The target is a RelE/ParE family toxin from a type II toxin-antitoxin system of Alphaproteobacteria, and the binder is a nanobody; residues are numbered sequentially along each chain as shown.

Target: MLELVITKPAERHLEAIAAWTIKHWGQAQLETYKGGLENALVALMNNPHIGQNASDVRIGYRKYFIQDYWIYYEVTREAVIVHAFLHGRQNPSEHL

Starting binder: QVQLQESGGGLVQPGGSLRLSCAASGFTQYSKAMRWYRQAPGEEREFVAFIFLDSGSTNYADSVKGRFTISRDNGKNTLYLQMNSLKPEDTAVYFCVARVRPLELSWGQGTQVTVSS

Predicted structure:
């Protein structure tokens, strides 16, 4: 299982997702999204190739869809590096 | 449960050195690396350095490359940050950090480093 590195921009995306979810859907929905995101991250940490190629956004990037969000990430020998969590309607070029 | 306790902070003149220590225990399966972060007054937490526990490979923020060295002693479960050539902008509370779940970090209490004439 690889290490997980979440970049500062990706951390900000997570904070925004959490704040939005609590405000509009409440704590129970936040726990559901958090659980789904954690399961997806574990899956990537164990098998990083399960995501799709995202070189059209940036060379070397991969993407994985979960619960209305794309996880944009890279793979190194030792880590999965998460660069963004973007809603499916967001333009990745503007956020990456 | 992860327990992290920093020590070794203090007051030092510009150009001086300090060595921070972190006593760490209770790692989870997700704790594949250990990290140092810092927070200056009125600013957000800033990444400083990390080390992969299995390989010992390291990575540094650009602002500290060549001046700071992260290391560890597996026999004592201790993480270190050697800080050389300290500058006033290095003044901050320094935290050691471990991942405990995919979306959760555990933070120590922090140790104050002050670089002042």
């Amino acid at each position: 299982m690889l290490e997980l590195v979440i970049t500062k921009p990706a951390e900000r995306h997570l904070e925004a997702i959490a704040a939005w979810t609590i405000k509009h859907w409440g704590q129970a929905q936040l726990e559901t999204y958090k659980g789904g995101l954690e399961n997806a991250l574990v899956a990537l940490m164990n098998n990083p190739h399960i995501g799709q190629n995202a070189s059209d956004v940036r060379i070397g990037y991969r993407k994985y869809f979960i619960q209305d969000y794309w996880i944009y990430y890279e793979v190194t020998r030792e880590a999965v590096i998460v660069h963004a969590f973007l809603h499916g309607r967001q333009n990745p070029s503007e956020h990456l | 449960q992860v327990q992290l306790q920093e020590s070794g902070g203090g007051l030092v003149q510009p150009g001086g050195s300090l060595r921070l220590s972190c006593a760490a225990s209770g790692f989870t399966q997700y704790s594949k690396a250990m990290r140092w972060y810092r927070q200056a007054p009125g600013e957000e937490r800033e990444f400083v350095a990390f080390i992969f526990l299995d390989s010992g490979s390291t990575n540094y923020a650009d602002s500290v490359k060549g001046r700071f060295t992260i290391s560890r002693d597996n026999g004592k479960n201790t993480l270190y940050l050697q800080m050389n050539s300290l500058k006033p902008e290095d003044t901050a509370v320094y935290f050691c950090v471990a991942r405990v779940r995919p979306l959760e970090l555990s933070w120590g209490q922090g140790t104050q480093v002050t670089v002042s004439s």

Everything said here about structure and binding is computed by structure prediction; none of it has been measured.

The first round makes K32Y/R99V. Checked in silico, the pair looks like a large binder downgrade, and the starting design remains the running best. In that design K32, in CDR1, lies against the target's E3 and hydrogen-bonds to it through its own backbone. R99, in CDR3, forms a salt bridge with E3, and its side chain also hydrogen-bonds to the backbone of L4. With both changed, neither new residue has a reliably modelled place at the interface. Valine has no charge to offer E3, which probably contributes, though the round cannot separate the two substitutions.

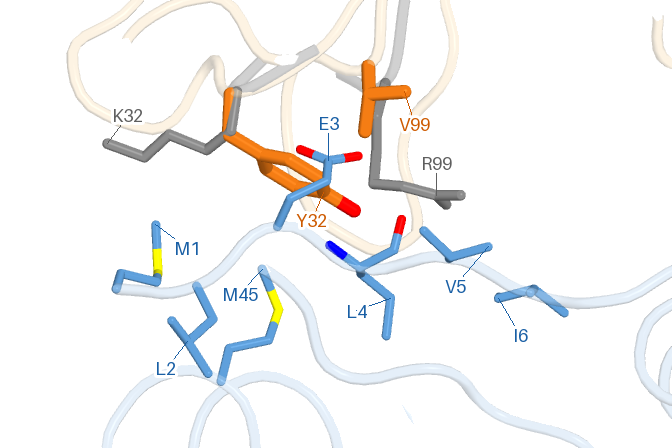
K32Y and R99V laid onto the earlier design's pose, with the old side chains gray, the new ones orange and target residues including M1, E3 and L4 blue. Here and below, any dashes link polar atoms that lie close in one sampled model; the text follows the consensus of the predictions, so the two can differ.

The next round tests Y30W/S57N. Binding to the target under this pair is predicted to be impaired, so neither substitution is kept. The contacts do not show why. Y30, in CDR1, rests on the target's M1 and V42, and W30 keeps both while adding M45. S57, in CDR2, hydrogen-bonds with E78, and N57 does the same while also packing against it. More contact on paper does not guarantee a better predicted binder.

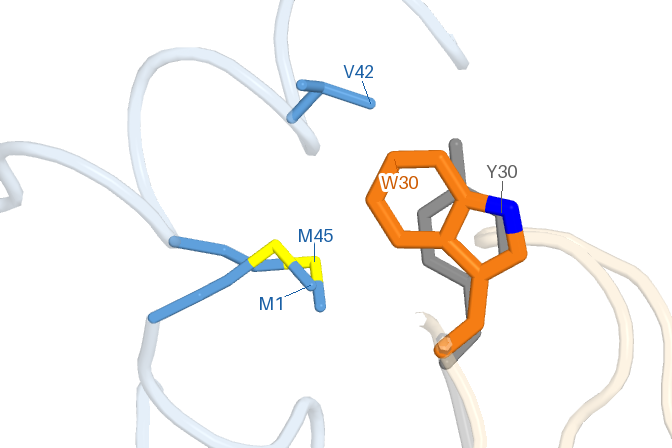
Y30W beside the target's M1, V42 and M45.

Next comes F52D/R99K. For the binder carrying it, association with the target is predicted to be strongly disfavored relative to the running best, which stands. F52, in CDR2, packs against E3, E78 and A79; R99 again supplies the salt bridge to E3 and the hydrogen bond to the backbone of L4. Neither replacement settles into a dependable modelled position. Aspartate places a negative charge where the target already has E3 and E78, so repulsion is a likely factor. Lysine keeps the positive charge of R99, but its own share of the loss cannot be isolated.

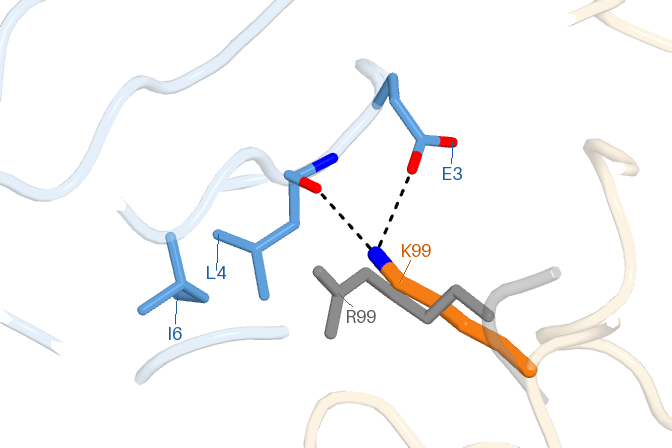
R99K near the target's E3, L4 and I6.

Y30R/S57R follows. If it were made, binding of this binder to the target would probably be compromised, and the design is left as it was. R57 gains a salt bridge with E78 in place of serine's hydrogen bond, and P102 picks up V42. Against that, R30 holds no lasting contact, so M1 and V42 lose their aromatic partner, and neighboring Q29 lets go of M1 too. A charged side chain is probably a poor substitute for an aromatic one beside these nonpolar residues, and the new salt bridge does not make up the difference.

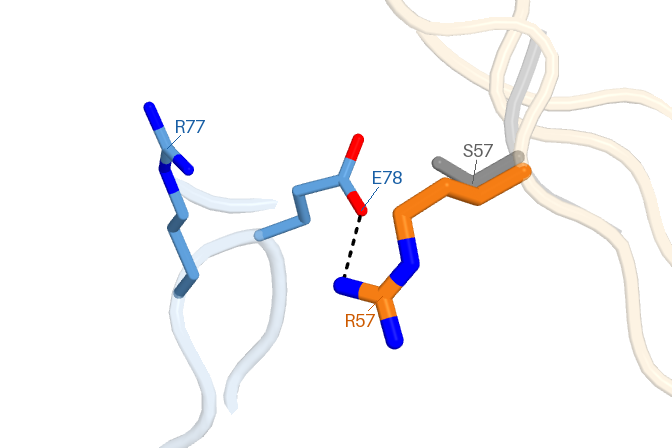
S57R near the target's R77 and E78.

The substitutions S31N/S55G are tried together. Binding to the target after them: reduced, tentatively, in the prediction, and both are dropped. Position 31, in CDR1, has only a marginal contact with E3, as serine or as asparagine. The visible change is at position 55, in CDR2, where S55 hydrogen-bonds with E78 and G55 makes no lasting contact. Glycine has no side chain with which to replace that interaction, a plausible reason for the decline.

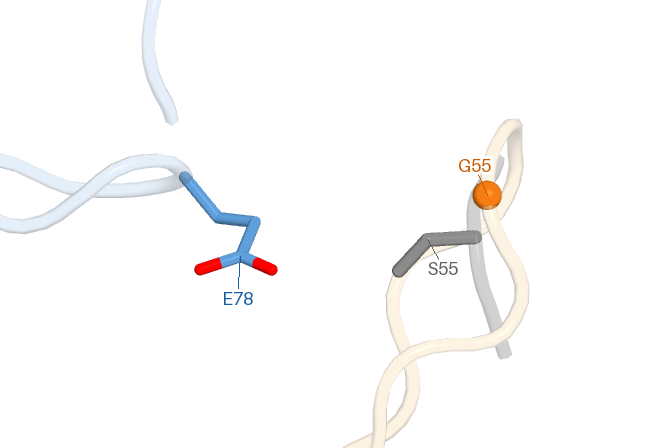
S55G beside the target's E78.

Y30F/R101G is the next pair. Checked in silico, it looks like a binder upgrade, and both substitutions are carried forward into a new running best. F30 keeps M1 and V42 and adds M45. Losing the tyrosine's hydroxyl may suit this nonpolar cluster. R101, in CDR3, had a salt bridge with E38, and G101 touches nothing steadily, yet the design is still predicted to improve. P102 meanwhile gains contact with V42. The pair was tested only as a unit, so the gain belongs to both substitutions together.

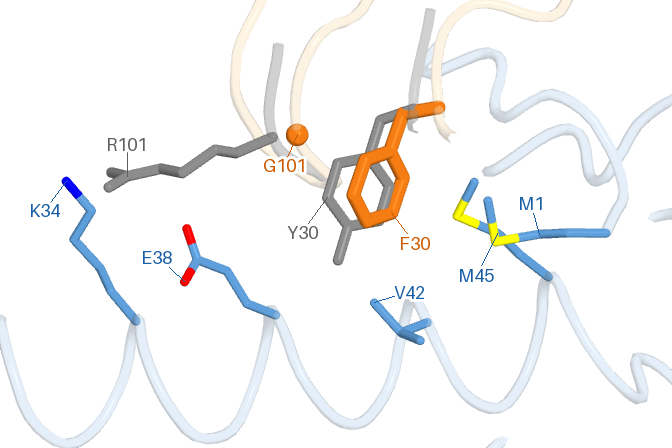
Y30F and R101G, with the target's M1, K34, E38, V42 and M45.

On this new background comes F52Y/S55H. Binding to the target under the pair is predicted to be severely impaired, and the running best is unchanged. Y52 keeps E3 but loses E78 and A79, while H55 packs on E78 instead of hydrogen-bonding with it. The damage extends to unaltered residues: A33 loses its backbone hydrogen bond to E3, and R99 loses its salt bridge with the same residue. Weakened hold on E3 probably accounts for much of the drop, but which substitution sets it off is unclear.

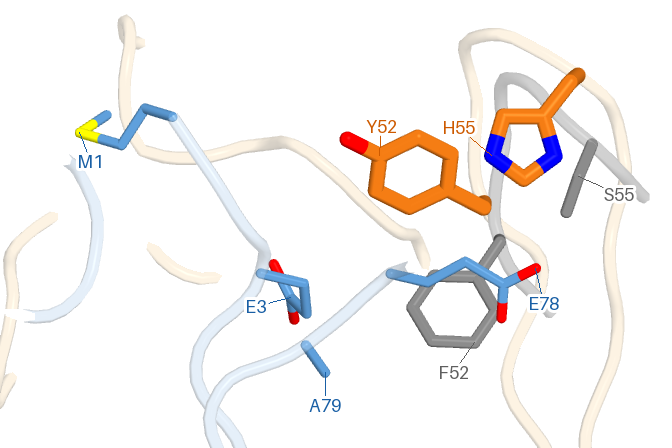
F52Y and S55H, with the target's M1, E3, E78 and A79.

S55H returns with a different partner in S55H/S57T. For the binder carrying both, association with the target is predicted to be far less favorable than for the running best, so neither is adopted. Both serines had hydrogen-bonded with E78, and neither replacement has a trustworthy modelled contact. Both new side chains are bulkier than serine, which may crowd this stretch of CDR2, but the prediction does not say which one matters.

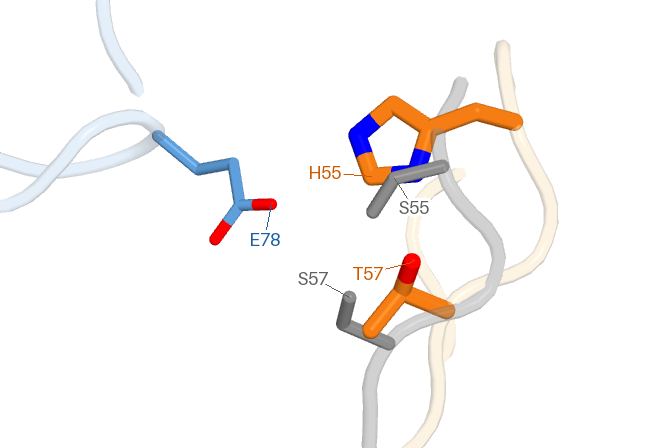
S55H and S57T beside the target's E78.

The following round pairs S55H with a framework-side change in CDR2: F50I/S55H. If it were made, binding of this binder to the target would probably be improved, and both substitutions join the running best. F50 packs on E3 and V5, whereas I50 only grazes V5. H55 trades the hydrogen bond with E78 for packing against it. Fewer contacts at position 50 do not explain a gain. What the round does show is that H55 is acceptable in the right company, despite its part in two poorly predicted pairs.

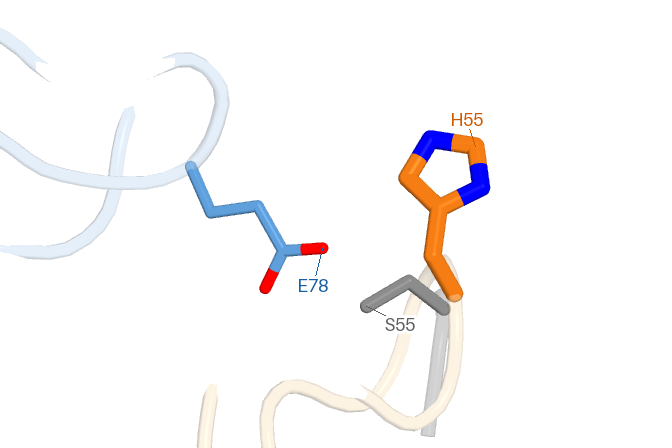
S55H beside the target's E78.

Q29L/H55S then puts serine back at position 55. Binding to the target after this pair: unchanged, tentatively, as modelled, and the running best keeps Q29 and H55. L29 rests on M1 just as Q29 does, and S55 recovers its hydrogen bond with E78 while giving up the histidine's packing. The two ways of meeting E78 may be roughly interchangeable here, although a small effect of Q29L could be masking a difference.

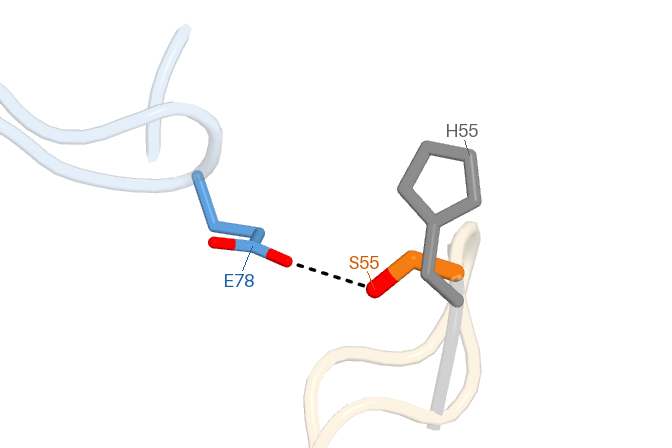
H55S beside the target's E78.

F52Y reappears in F52Y/D54R. Checked in silico, this looks like a binder upgrade, and both substitutions are carried forward. This time Y52 keeps all of phenylalanine's contacts, with E3, E78 and A79. Position 54, in CDR2, has no lasting contact before or after, but S57 gains a hydrogen bond to R77. Exchanging a negative charge for a positive one may suit a surface that includes E3 and E78, though no direct contact by R54 confirms it, and the credit remains shared.

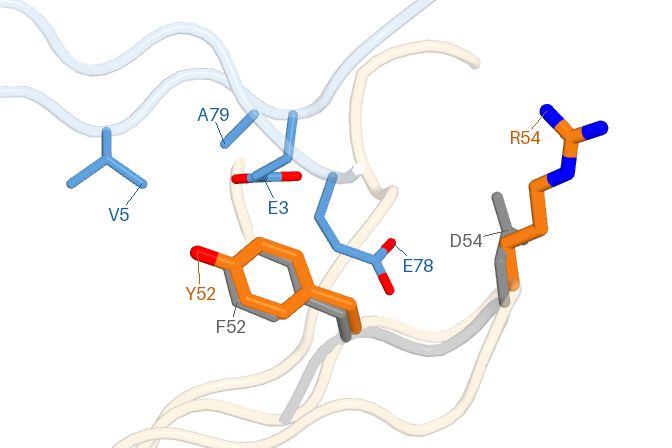
F52Y and D54R, with the target's E3, V5, E78 and A79.

Next is Y52R/L103W. Binding to the target under the pair is predicted to be greatly impaired, and the running best stands. Y52 had packed on E3, E78 and A79, and L103, in CDR3, on L37, E38 and L41; neither replacement has a well-defined modelled contact. Tryptophan is much larger than leucine and may not fit the same space. Arginine gives up the aromatic ring at position 52, and its positive charge evidently does not rescue the pair.

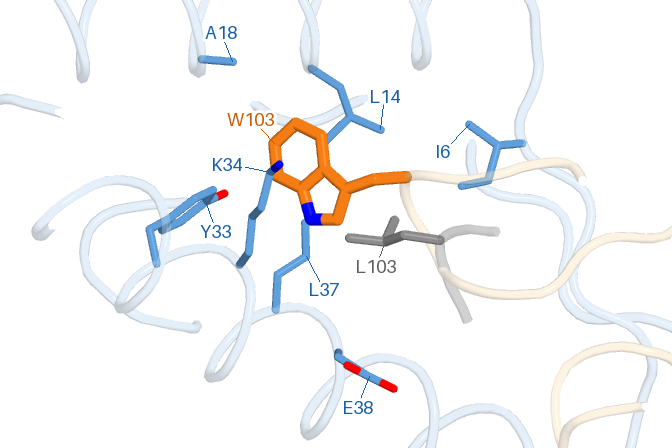
L103W near target residues including L14, L37 and E38.

F30N/S57K revisits two familiar positions. For the binder carrying it, association with the target is predicted to be strongly disfavored relative to the running best, and neither is kept. N30 loses M1, V42 and M45 altogether. K57 forms a salt bridge with E78 but gives up the hydrogen bond to R77. Small, polar asparagine is a poor match for a nonpolar cluster, which is probably a substantial part of the loss, and the added salt bridge does not offset it.

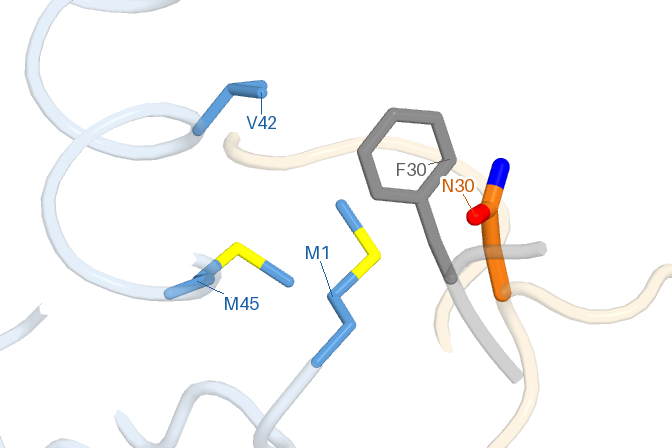
F30N beside the target's M1, V42 and M45.

The next pair is H55Y/P102A. If it were made, binding of this binder to the target would probably be about the same, so the running best keeps H55 and P102. Y55 still packs on R77 and E78 and adds a hydrogen bond from its backbone to E78. A102, smaller than proline, keeps E38 but loses L41 and V42, while S57 loses its hydrogen bond to R77 and its packing on E78. These gains and losses may roughly cancel.

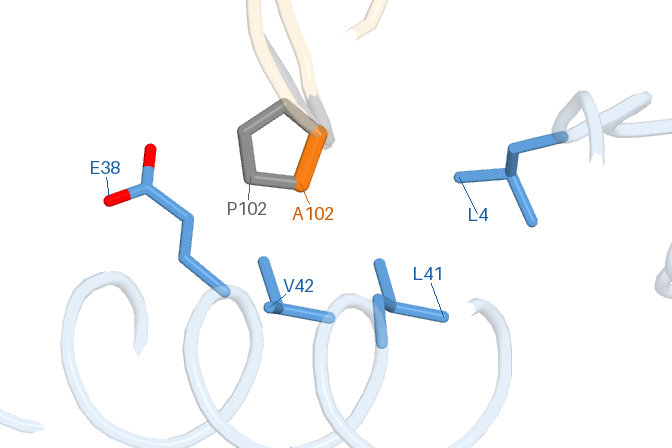
P102A near the target's L4, E38, L41 and V42.

Position 102 changes again in I50V/P102R. Binding to the target after this pair: reduced by a wide margin, according to the prediction, and both are set aside. I50 had only grazed V5, while P102 packed on E38, L41 and V42; no contact by either replacement is modelled reliably. A large, charged arginine probably sits badly against L41 and V42, even with E38 nearby, but I50V cannot be cleared of a role.

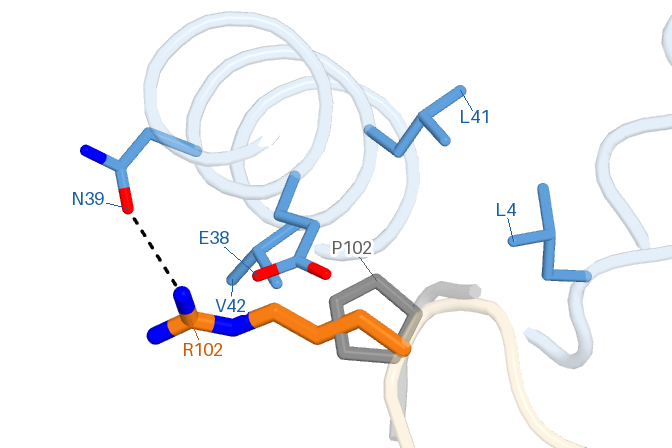
P102R near the target's L4, E38, N39, L41 and V42.

K32H/L103I is tried on the same background. Checked in silico, it looks like a severe binder downgrade, and neither substitution is adopted. H32 retains its backbone hydrogen bond to E3 but loses M1. I103 holds only E38, losing L37 and L41. Elsewhere F30 loses M45, and S57 its hydrogen bond to R77. Isoleucine is as nonpolar as leucine but differently branched, so shape may matter at position 103.

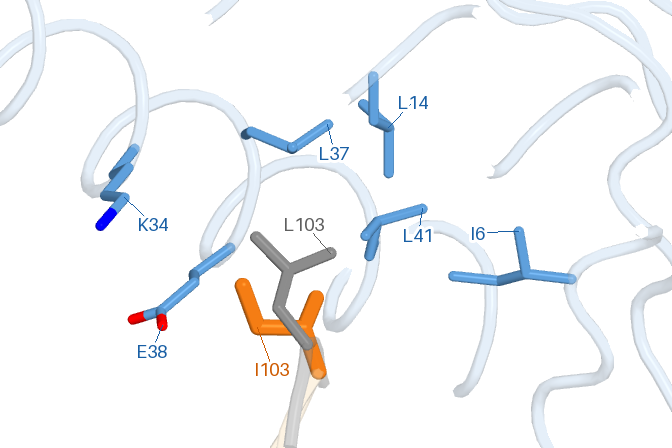
L103I near target residues including L37, E38 and L41.

The overall best design therefore carries Y30F, F50I, F52Y, D54R, S55H and R101G, and it is predicted to be far better than the start.

Final binder: QVQLQESGGGLVQPGGSLRLSCAASGFTQFSKAMRWYRQAPGEEREFVAIIYLRHGSTNYADSVKGRFTISRDNGKNTLYLQMNSLKPEDTAVYFCVARVGPLELSWGQGTQVTVSS

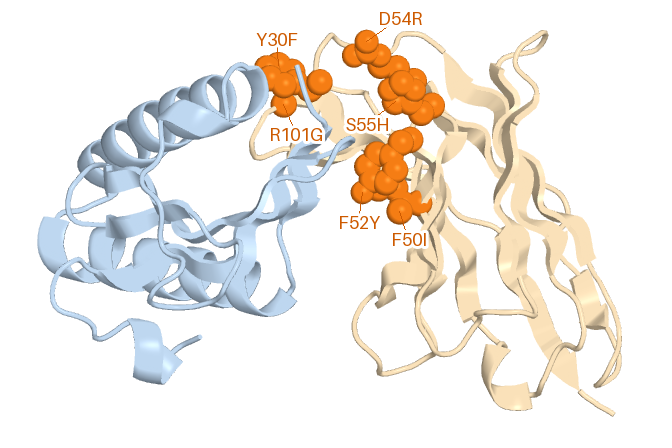
The whole final complex, with the target pale blue, the binder pale orange and the side chains that differ from the start shown as orange spheres.

What the predictions favor is a binder that answers both the charged and the nonpolar parts of this surface. At E3, they favor keeping R99: both replacements fell in heavily losing pairs, even the one that preserved its charge. R35 makes a similar pair of contacts with E3 and L4, and E44 bridges K8 and R12; neither was varied, so their importance is inferred from contacts alone. K32 is also best left in place, since tyrosine and histidine both appeared in poor pairs.

Around M1, V42 and M45, position 30 wants an aromatic side chain, with phenylalanine favored; arginine and asparagine lose the contact, and tryptophan brought no predicted benefit in its pair. Position 52 also wants an aromatic ring, tyrosine or phenylalanine, and not a charge of either sign. Against L37 and L41, leucine at 103 is the safest choice, while 102 should stay small and uncharged.

Near E78, position 55 accepts serine, histidine or tyrosine in suitable company, but glycine gives up the contact. Serine at 57 is worth keeping: all four alternatives fell in losing pairs, including two that gained salt bridges. The salt bridge from R101 appears dispensable alongside Y30F. Because every substitution was tested with a partner, these remain leanings rather than rules, and a new contact should never be taken as proof of better binding.